# Substitutions in an antibody against BPUM_1088

The target was the UPF0738 protein BPUM_1088 from Bacillus pumilus.

Target sequence: MQNRIEIAEATLKEDRLILTTKSEEQIQKAKASGQMLVDSDHFAFVYILENEESFSYLILGEDTWAPLKEAMTLDIPVYLAAEGHSLELIQLHQELHYLIDNIKDNANYGDMEEKVKSTFL

Starting antibody Fv, numbered sequentially along each chain: VH: EVQLVQSGAEVKKPGESLKISCKGSGYTFTDYTIAWVRQMPGKGLEWMGMIYPELSLARYSPSFQGQVTISADKSITTAYLQWSSLKASDTAMYYCARRERSLHYALRYWGQGTLVTVSS VL: DIVMTQTPLSSPVTLGQPASISCRSSQSLVYSNGNNYLSWLQQRPGQPPRLLIYKASNRASGVPDRFSGSGAGTDFTLKISRVEAEDVGVYYCMQDLRVPLTFGGGTKVEIK

Modelled complex:
Amino acid sequence: MQNRIEIAEATLKEDRLILTTKSEEQIQKAKASGQMLVDSDHFAFVYILENEESFSYLILGEDTWAPLKEAMTLDIPVYLAAEGHSLELIQLHQELHYLIDNIKDNANYGDMEEKVKSTFL
Amino acid sequence: EVQLVQSGAEVKKPGESLKISCKGSGYTFTDYTIAWVRQMPGKGLEWMGMIYPELSLARYSPSFQGQVTISADKSITTAYLQWSSLKASDTAMYYCARRERSLHYALRYWGQGTLVTVSS
Amino acid sequence: DIVMTQTPLSSPVTLGQPASISCRSSQSLVYSNGNNYLSWLQQRPGQPPRLLIYKASNRASGVPDRFSGSGAGTDFTLKISRVEAEDVGVYYCMQDLRVPLTFGGGTKVEIK
Repeated sequence: MQNRIEIAEATLKEDRLILTTKSEEQIQKAKASGQMLVDSDHFAFVYILENEESFSYLILGEDTWAPLKEAMTLDIPVYLAAEGHSLELIQLHQELHYLIDNIKDNANYGDMEEKVKSTFL
Repeated sequence: EVQLVQSGAEVKKPGESLKISCKGSGYTFTDYTIAWVRQMPGKGLEWMGMIYPELSLARYSPSFQGQVTISADKSITTAYLQWSSLKASDTAMYYCARRERSLHYALRYWGQGTLVTVSS
Repeated sequence: DIVMTQTPLSSPVTLGQPASISCRSSQSLVYSNGNNYLSWLQQRPGQPPRLLIYKASNRASGVPDRFSGSGAGTDFTLKISRVEAEDVGVYYCMQDLRVPLTFGGGTKVEIK
């Protein structure tokens, strides 16, 4: 739990998507890795953040998928933000496209395949 | 001292399942990824993928996506590589390796290797 | 994926003479921090790979100073100033900038 970052709010602006978290200290020294994973058991994408000692895991649950789809369509950057700090999630569009393509071609993802199709495709 | 100790050599027939292991010690297991690297007989090195042990979630090379499963059990500091149905072409040496964070993805520590032989 | 091309395939060398191995990447290996994420590995006969050089030019701990790495961007070189018997083996370059990690095809160094 302490290495997991949850999104409290997604705000689509004209030139960017802002994903807001309450975990300010988790972004202050983190670096965006540009790497994403699929957590099909929890219907989430996971974006990897690196800090000095370990990883932090940004959990992009279903409630973030519609805003993420819109940001991909508009080709605008996505930021993780908390009070006074923001961090661009580099390569997010490329990684998300790649993961979605893997899911739509692979029945091994179970119910996540249907959920991803209904939102992103 | 960081150590990666792999399970022993395997001789299998096509169609059989297999799970080989890589036990890490001397460090906080969940702070680092473990990669799996294949070396077919007389051939070079191929990166198969890596596991983030805290979540037991893996990222695969496209060539290996859907061909193997990479997993981890953090309670016993062990990573796994497994096949549901082996092929003769899976005959190879398999290494696990761990990065050093200051080296980005450079693979600093290596296991001793697990030879997998698949023949009819 | 970043393709790594390594030359020569084989480098027979007289003991005490230098060896030079070239590695070329299909894309720049420079990260936003200015570092070149290129590693060199040594694999002695019957042994697992061993990290020799990281970030193009830094020797890993315990690696003799006769090994040196140079280069930037897409072109890199590993040099062994005076080849010793223990240097026999296969040498691989590896880009460690982007997943999937990719390796050169290897260069066999042997004494002749």

All structures and binding effects were computed, not measured.

## Round 1

The binder received two heavy substitutions, L to F at position 57 and R to I at 59. L57 had rested on target L37, V38 and D39, while R59 hydrogen-bonded to target Q35 and M36, paired with E95 and touched Y98. The predicted grip loosened greatly. No reliable pose emerged, leaving the cause unclear.

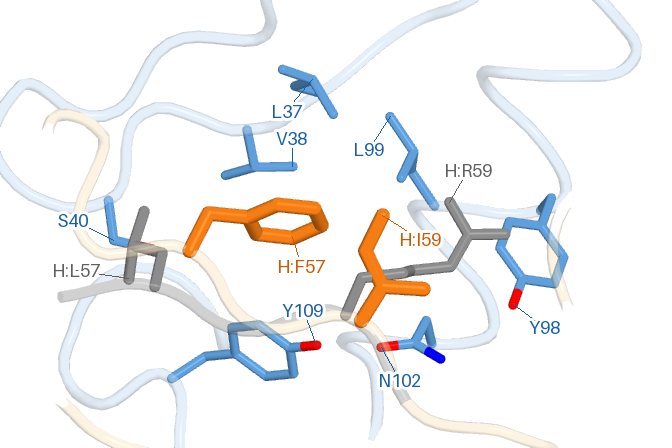
Heavy positions 57 and 59 are overlaid near target L37 and Y98, with old side chains gray, new ones orange and target residues blue. Dashes in these pictures mark polar contacts in a single prediction; some don't hold up in repeat predictions, and the text doesn't count them.

## Round 2

Three heavy substitutions followed: Y to S at position 52, R to I at 99 and R to N at 101. Y52 had contacted target L37, I48, F55 and Y57, and both arginines paired with target E50. Compared with the reference, the best design so far, predicted affinity fell sharply. The complex could not be modelled confidently, perhaps because aromatic packing and charge pairing disappeared together.

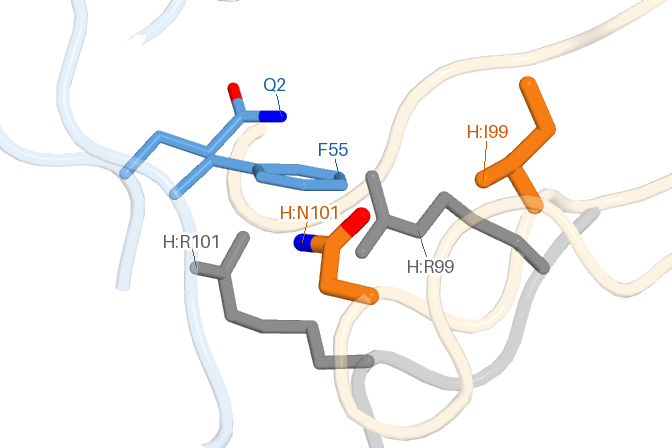
Heavy I99 and N101 overlay the arginines near target Q2 and F55.

## Round 3

R became Y at heavy position 59, the partner of target E95, and V became Q at light position 99, beside target Q35. In simulations, the variant was predicted to bind less favorably than the reference. The glutamine hydrogen-bonded to Q35 and the tyrosine met target L37 and Y98, but lost salt bridges to target E95 and E50 probably mattered more.

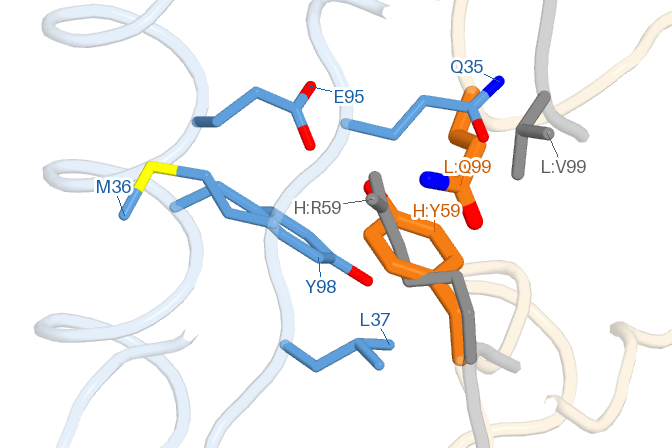
Substituted heavy Y59 and light Q99 appear with target Q35, E95 and Y98.

## Round 4

L became S at heavy position 57, which lay against target L37, V38 and D39. Taken alone, this was predicted to weaken binding. Serine kept L37 and hydrogen-bonded to the V38 backbone, apparently a poor exchange for leucine's broader nonpolar surface.

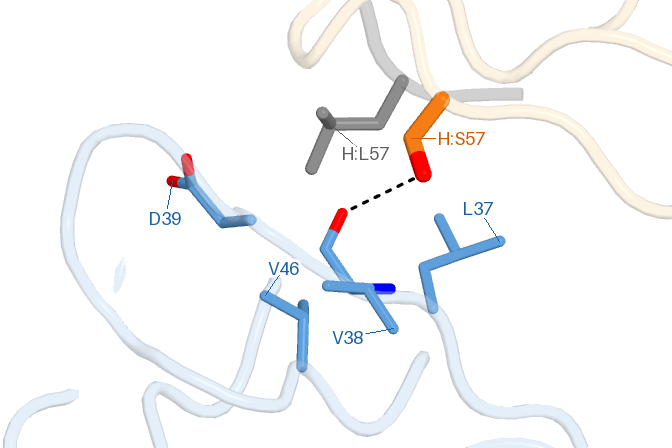
L to S at heavy position 57 is shown beside target L37, V38 and D39.

## Round 5

The binder was altered by T to F at heavy position 33, R to L at heavy 59 and R to Y at light 98. The old residues had, respectively, touched target F55, paired with E95 and grazed Q91. Its computed grip became much looser. Without a dependable pose, no single substitution could be blamed.

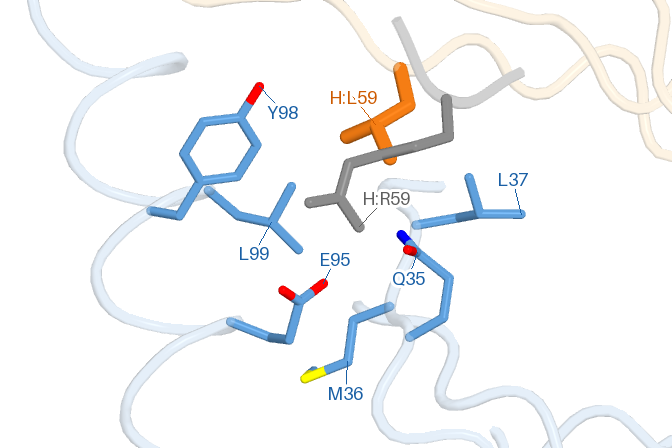
R to L at heavy position 59 appears with target E95 and Y98.

## Round 6

T became V at heavy position 33, against target F55, and Y became R at light position 37, which had no stable target contact. The pair was predicted to enhance affinity and became the reference. Valine kept F55, while light R37 took over the salt bridge to target E50 from heavy R99, which now hydrogen-bonded to target Q35. Either the more hydrophobic packing or the new pairing may have helped.

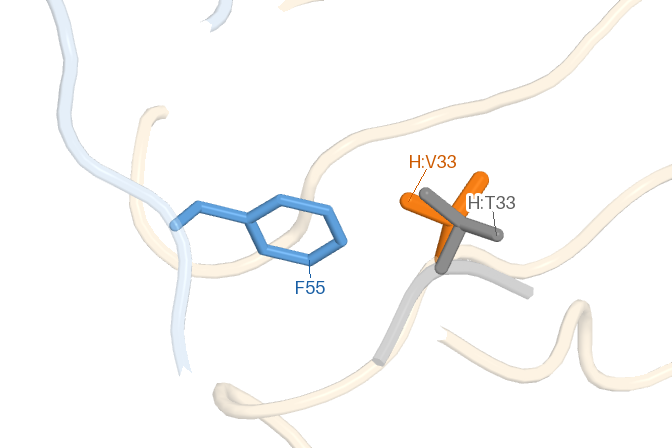
T to V at heavy position 33 is shown against target F55.

## Round 7

The substitutions were R to F at heavy position 101, S to Q at heavy 102 and R to K at light 37. The heavy residues had hydrogen-bonded to the target backbone at E53 and N51, and R37 paired with target E50. The variant's computed binding was less favorable than the reference's. Lysine preserved the salt bridge, but both backbone bonds vanished, a plausible cost.

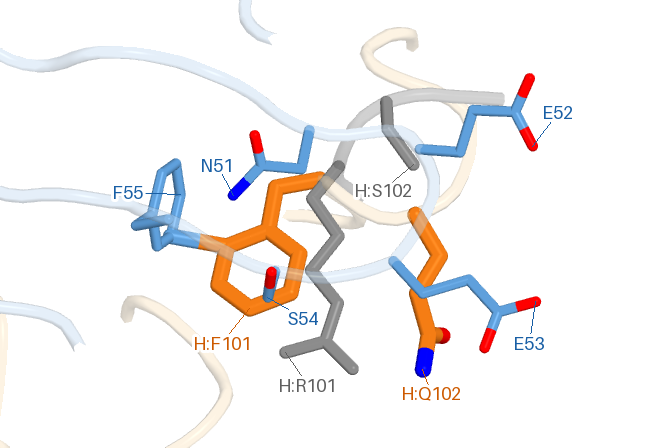
Substituted heavy F101 and Q102 appear beside target N51 through F55.

## Round 8

E became D at heavy position 100, which lacked lasting target contacts, and R became H at heavy 101, against target E53 and F55. This variant was expected to bind less tightly than the reference. Histidine retained arginine's contacts and aspartate made none, so the contacts did not explain the decline.

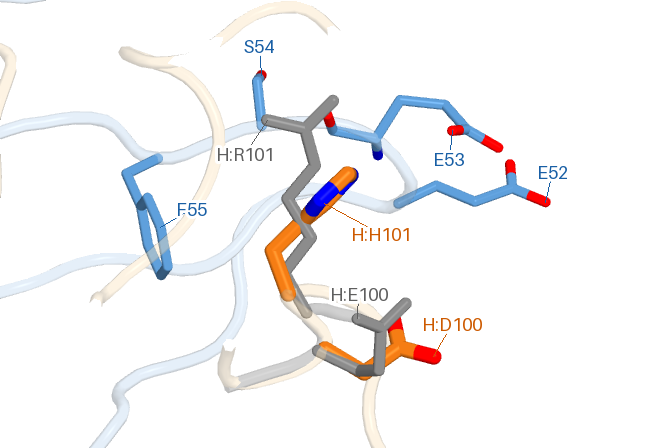
Substituted heavy D100 and H101 appear with target E53 and F55.

## Round 9

The binder was altered by L to I at heavy position 57, on target L37, V38 and D39. Its predicted grip stayed about the same, and the reference was retained. Isoleucine covered the same residues, suggesting that either branched hydrocarbon suited this patch.

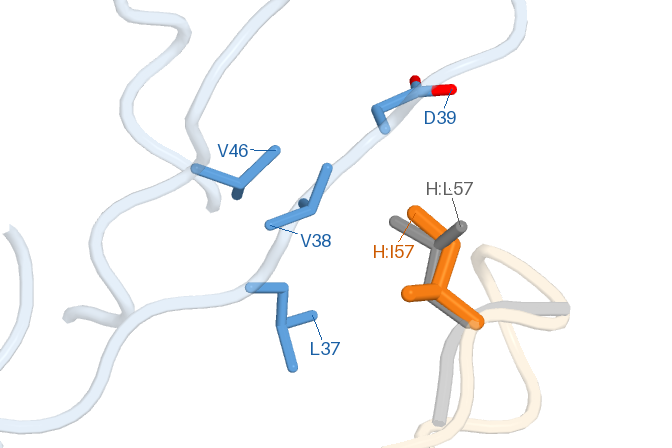
L to I at heavy position 57 appears against target L37, V38 and D39.

## Round 10

R became L at heavy position 59, Y became W at light 31, and D became T at light 96. Their polar partners had included target E95, E50 and Q35, respectively. Predicted affinity was roughly preserved, and the reference stood. Those interactions disappeared, but leucine touched target Y98 and tryptophan reached S33, I90 and Q91. This packing, with new heavy-chain hydrogen bonds to target N102 and N106, may have compensated.

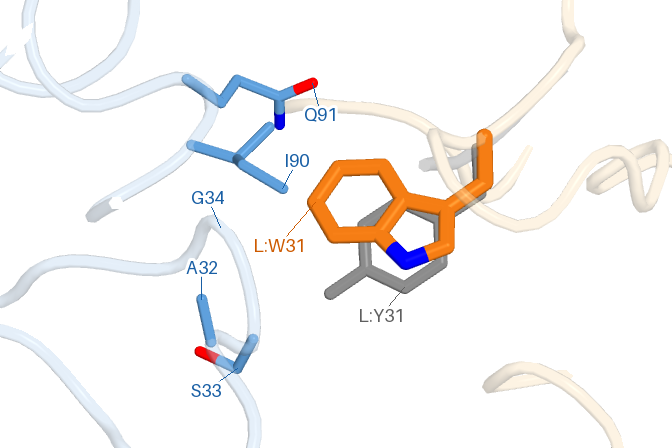
Light W31 overlays the tyrosine near target S33, I90 and Q91.

## Round 11

The substitutions were E to V at heavy position 54, S to A at heavy 102 and R to L at light 37. The old residues had bonded to target Y57, N51 and E50, respectively. In simulations, predicted binding was far less favorable than the reference's. Valine still touched Y57 and alanine's backbone bonded to E50, but leucine made no lasting contact. Losing the salt bridge and side-chain hydrogen bonds together was probably costly.

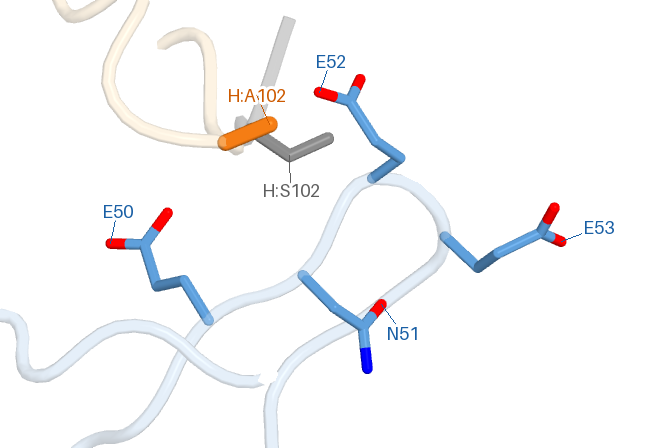
S to A at heavy position 102 appears beside target E50 through E53.

## Round 12

The heavy chain received V to I at position 33, R to M at 59 and R to K at 101. V33 and R101 had shared target F55, while R59 paired with target E95. This variant was expected to bind far less tightly than the reference. No trustworthy pose was available to explain why.

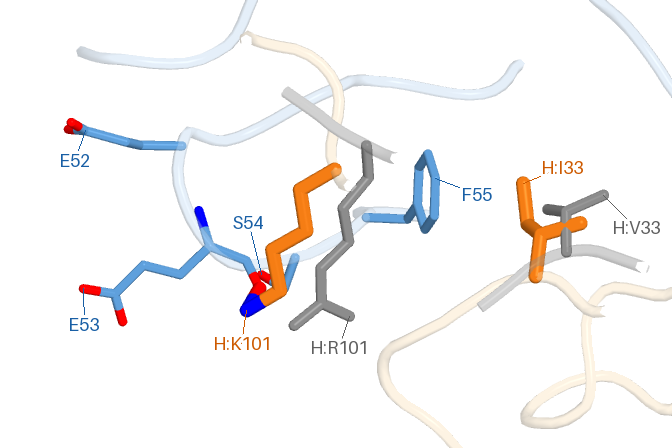
Substituted heavy I33 and K101 appear with target E53 and F55.

## Round 13

M became L at heavy position 50, which grazed target Q35, and S became N at heavy 102, which contacted target N51 and E52. The modelled grip was essentially unchanged, and neither substitution was kept. Leucine made no stable contact, while N102 hydrogen-bonded to target E50 and E52, apparently an even trade.

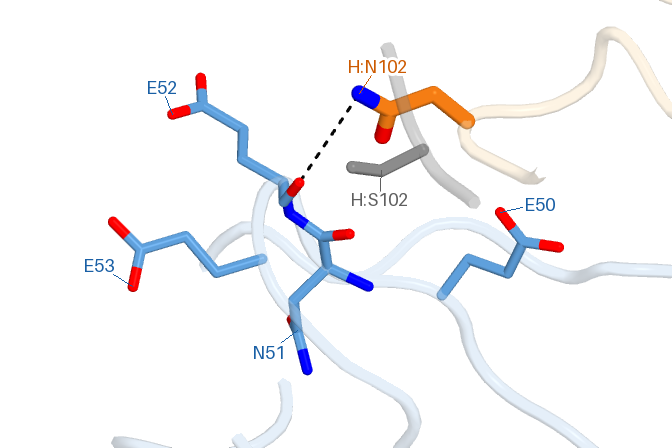
S to N at heavy position 102 is shown with target E50 and E52.

## Round 14

R became H at heavy position 101, S became R at heavy 102, and Y became F at light 31. The old residues had hydrogen-bonded to target E53, N51 and E50, respectively. The combination was predicted to reduce affinity relative to the reference. Histidine still bonded to E53, and arginine formed a salt bridge with E50, but phenylalanine lost tyrosine's bond. Accommodating the bulky arginine may have cost more than its charge returned.

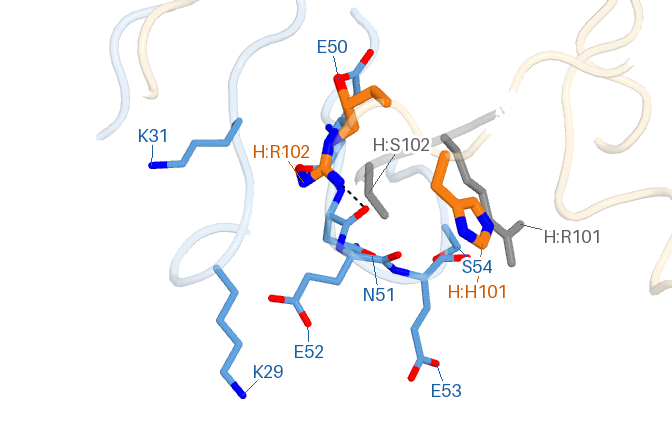
Substituted heavy H101 and R102 appear beside target E50 through S54.

## Round 15

R became H at heavy position 101 alone, against target E53 and F55. The variant was predicted to bind about as favorably as the reference and was not adopted. Histidine lay against target E53, S54 and F55. Its tolerance suggested that the declines in rounds 8 and 14 involved the accompanying substitutions.

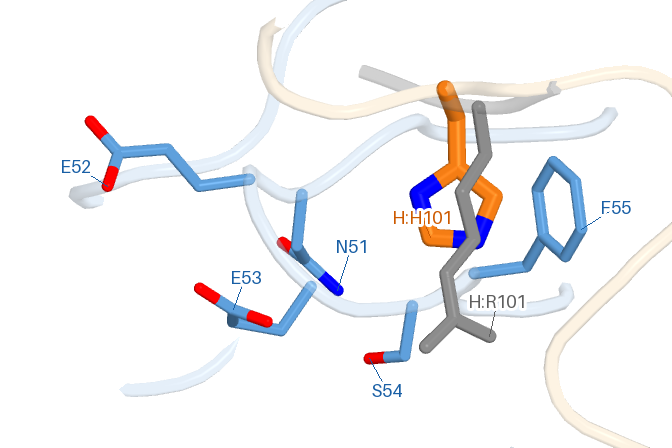
R to H at heavy position 101 appears with target E53, S54 and F55.

## Round 16

R became H at light position 98, which touched target Q91. Taken alone, this was predicted to tighten binding slightly, and the variant became the reference. Histidine kept Q91, while heavy R59 shifted its packing from target Y98 to L37. These small changes offered no clear explanation.

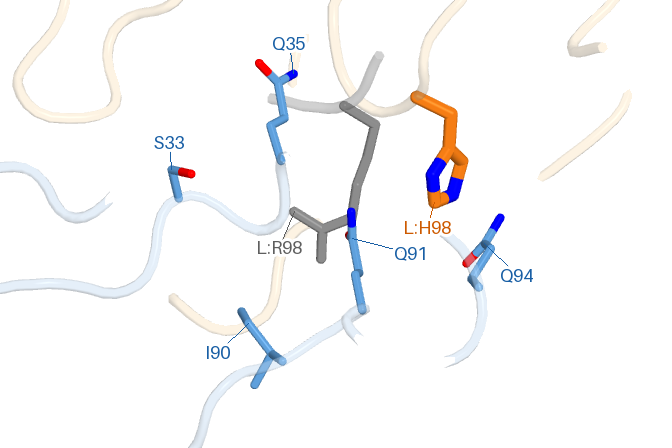
R to H at light position 98 is shown near target Q91.

## Round 17

The binder was altered by L to R at heavy position 103, which had touched target K31 and bonded through its backbone to target E50. Its predicted grip loosened. Arginine held neither contact, possibly because the like charge of K31 repelled it.

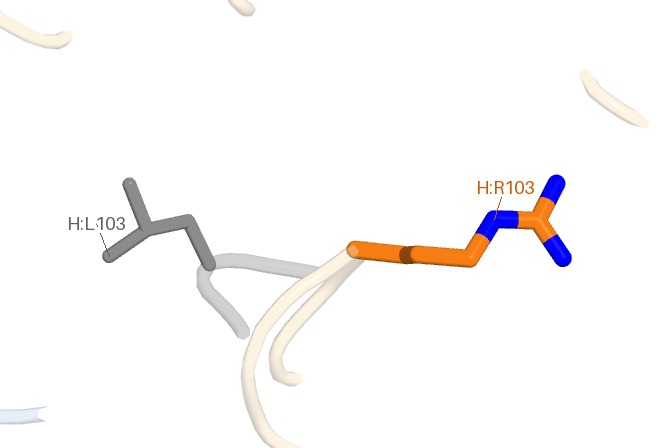
Heavy R103 overlays the earlier leucine.

## Round 18

The substitutions were L to I at heavy position 57, Y to F at light 31 and S to T at light 32. Leucine had covered target L37 through D39, tyrosine had bonded to the target backbone at A32 through G34 and touched I90, and serine had grazed I90. Predicted affinity rose slightly over the reference, and all three were kept. Isoleucine preserved its patch and both light residues rested on I90, suggesting a packing benefit, though no substitution could be credited alone.

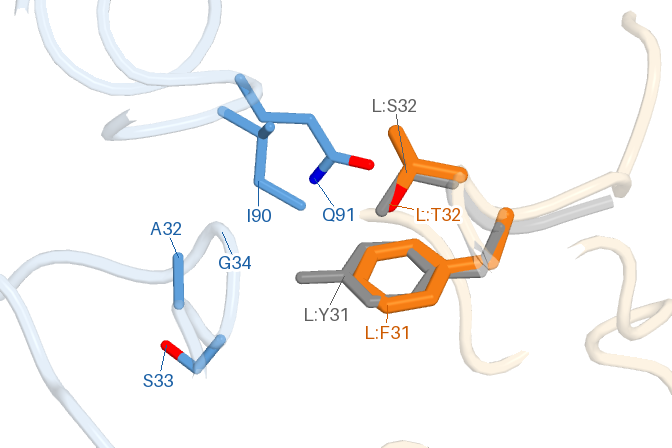
Substituted light F31 and T32 appear with target S33 and I90.

## What the predictions favored

The best design came from round 18 and was predicted to bind far better than the start. It carried heavy V33 and I57 with light F31, T32, R37 and H98.

Final sequence: VH: EVQLVQSGAEVKKPGESLKISCKGSGYTFTDYVIAWVRQMPGKGLEWMGMIYPELSIARYSPSFQGQVTISADKSITTAYLQWSSLKASDTAMYYCARRERSLHYALRYWGQGTLVTVSS VL: DIVMTQTPLSSPVTLGQPASISCRSSQSLVFTNGNNRLSWLQQRPGQPPRLLIYKASNRASGVPDRFSGSGAGTDFTLKISRVEAEDVGVYYCMQDLHVPLTFGGGTKVEIK

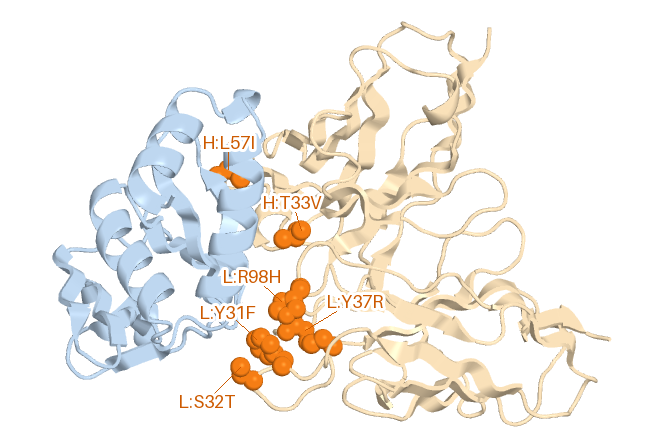
The whole complex shows the target in pale blue, the binder in pale orange and the substituted side chains as orange spheres.

The predictions favored a hydrophobic center: a branched nonpolar residue at heavy 57 on target L37 through D39, with aromatic heavy Y52 and compact heavy V33 on target F55. At the edge, light F31, T32 and H98 covered target I90 and Q91.

Around this center, they favored arginine at heavy 59 for target E95, and hydrogen bonding from heavy 101 to 103 toward target E50 through E53. Arginine at light 37 accompanied the clearest gain, although its E50 bridge was not among the final model's contacts.

The changes to avoid were serine at heavy 57, arginine at heavy 103, and combinations that enlarged heavy 33 or removed salt bridges without compensating contacts.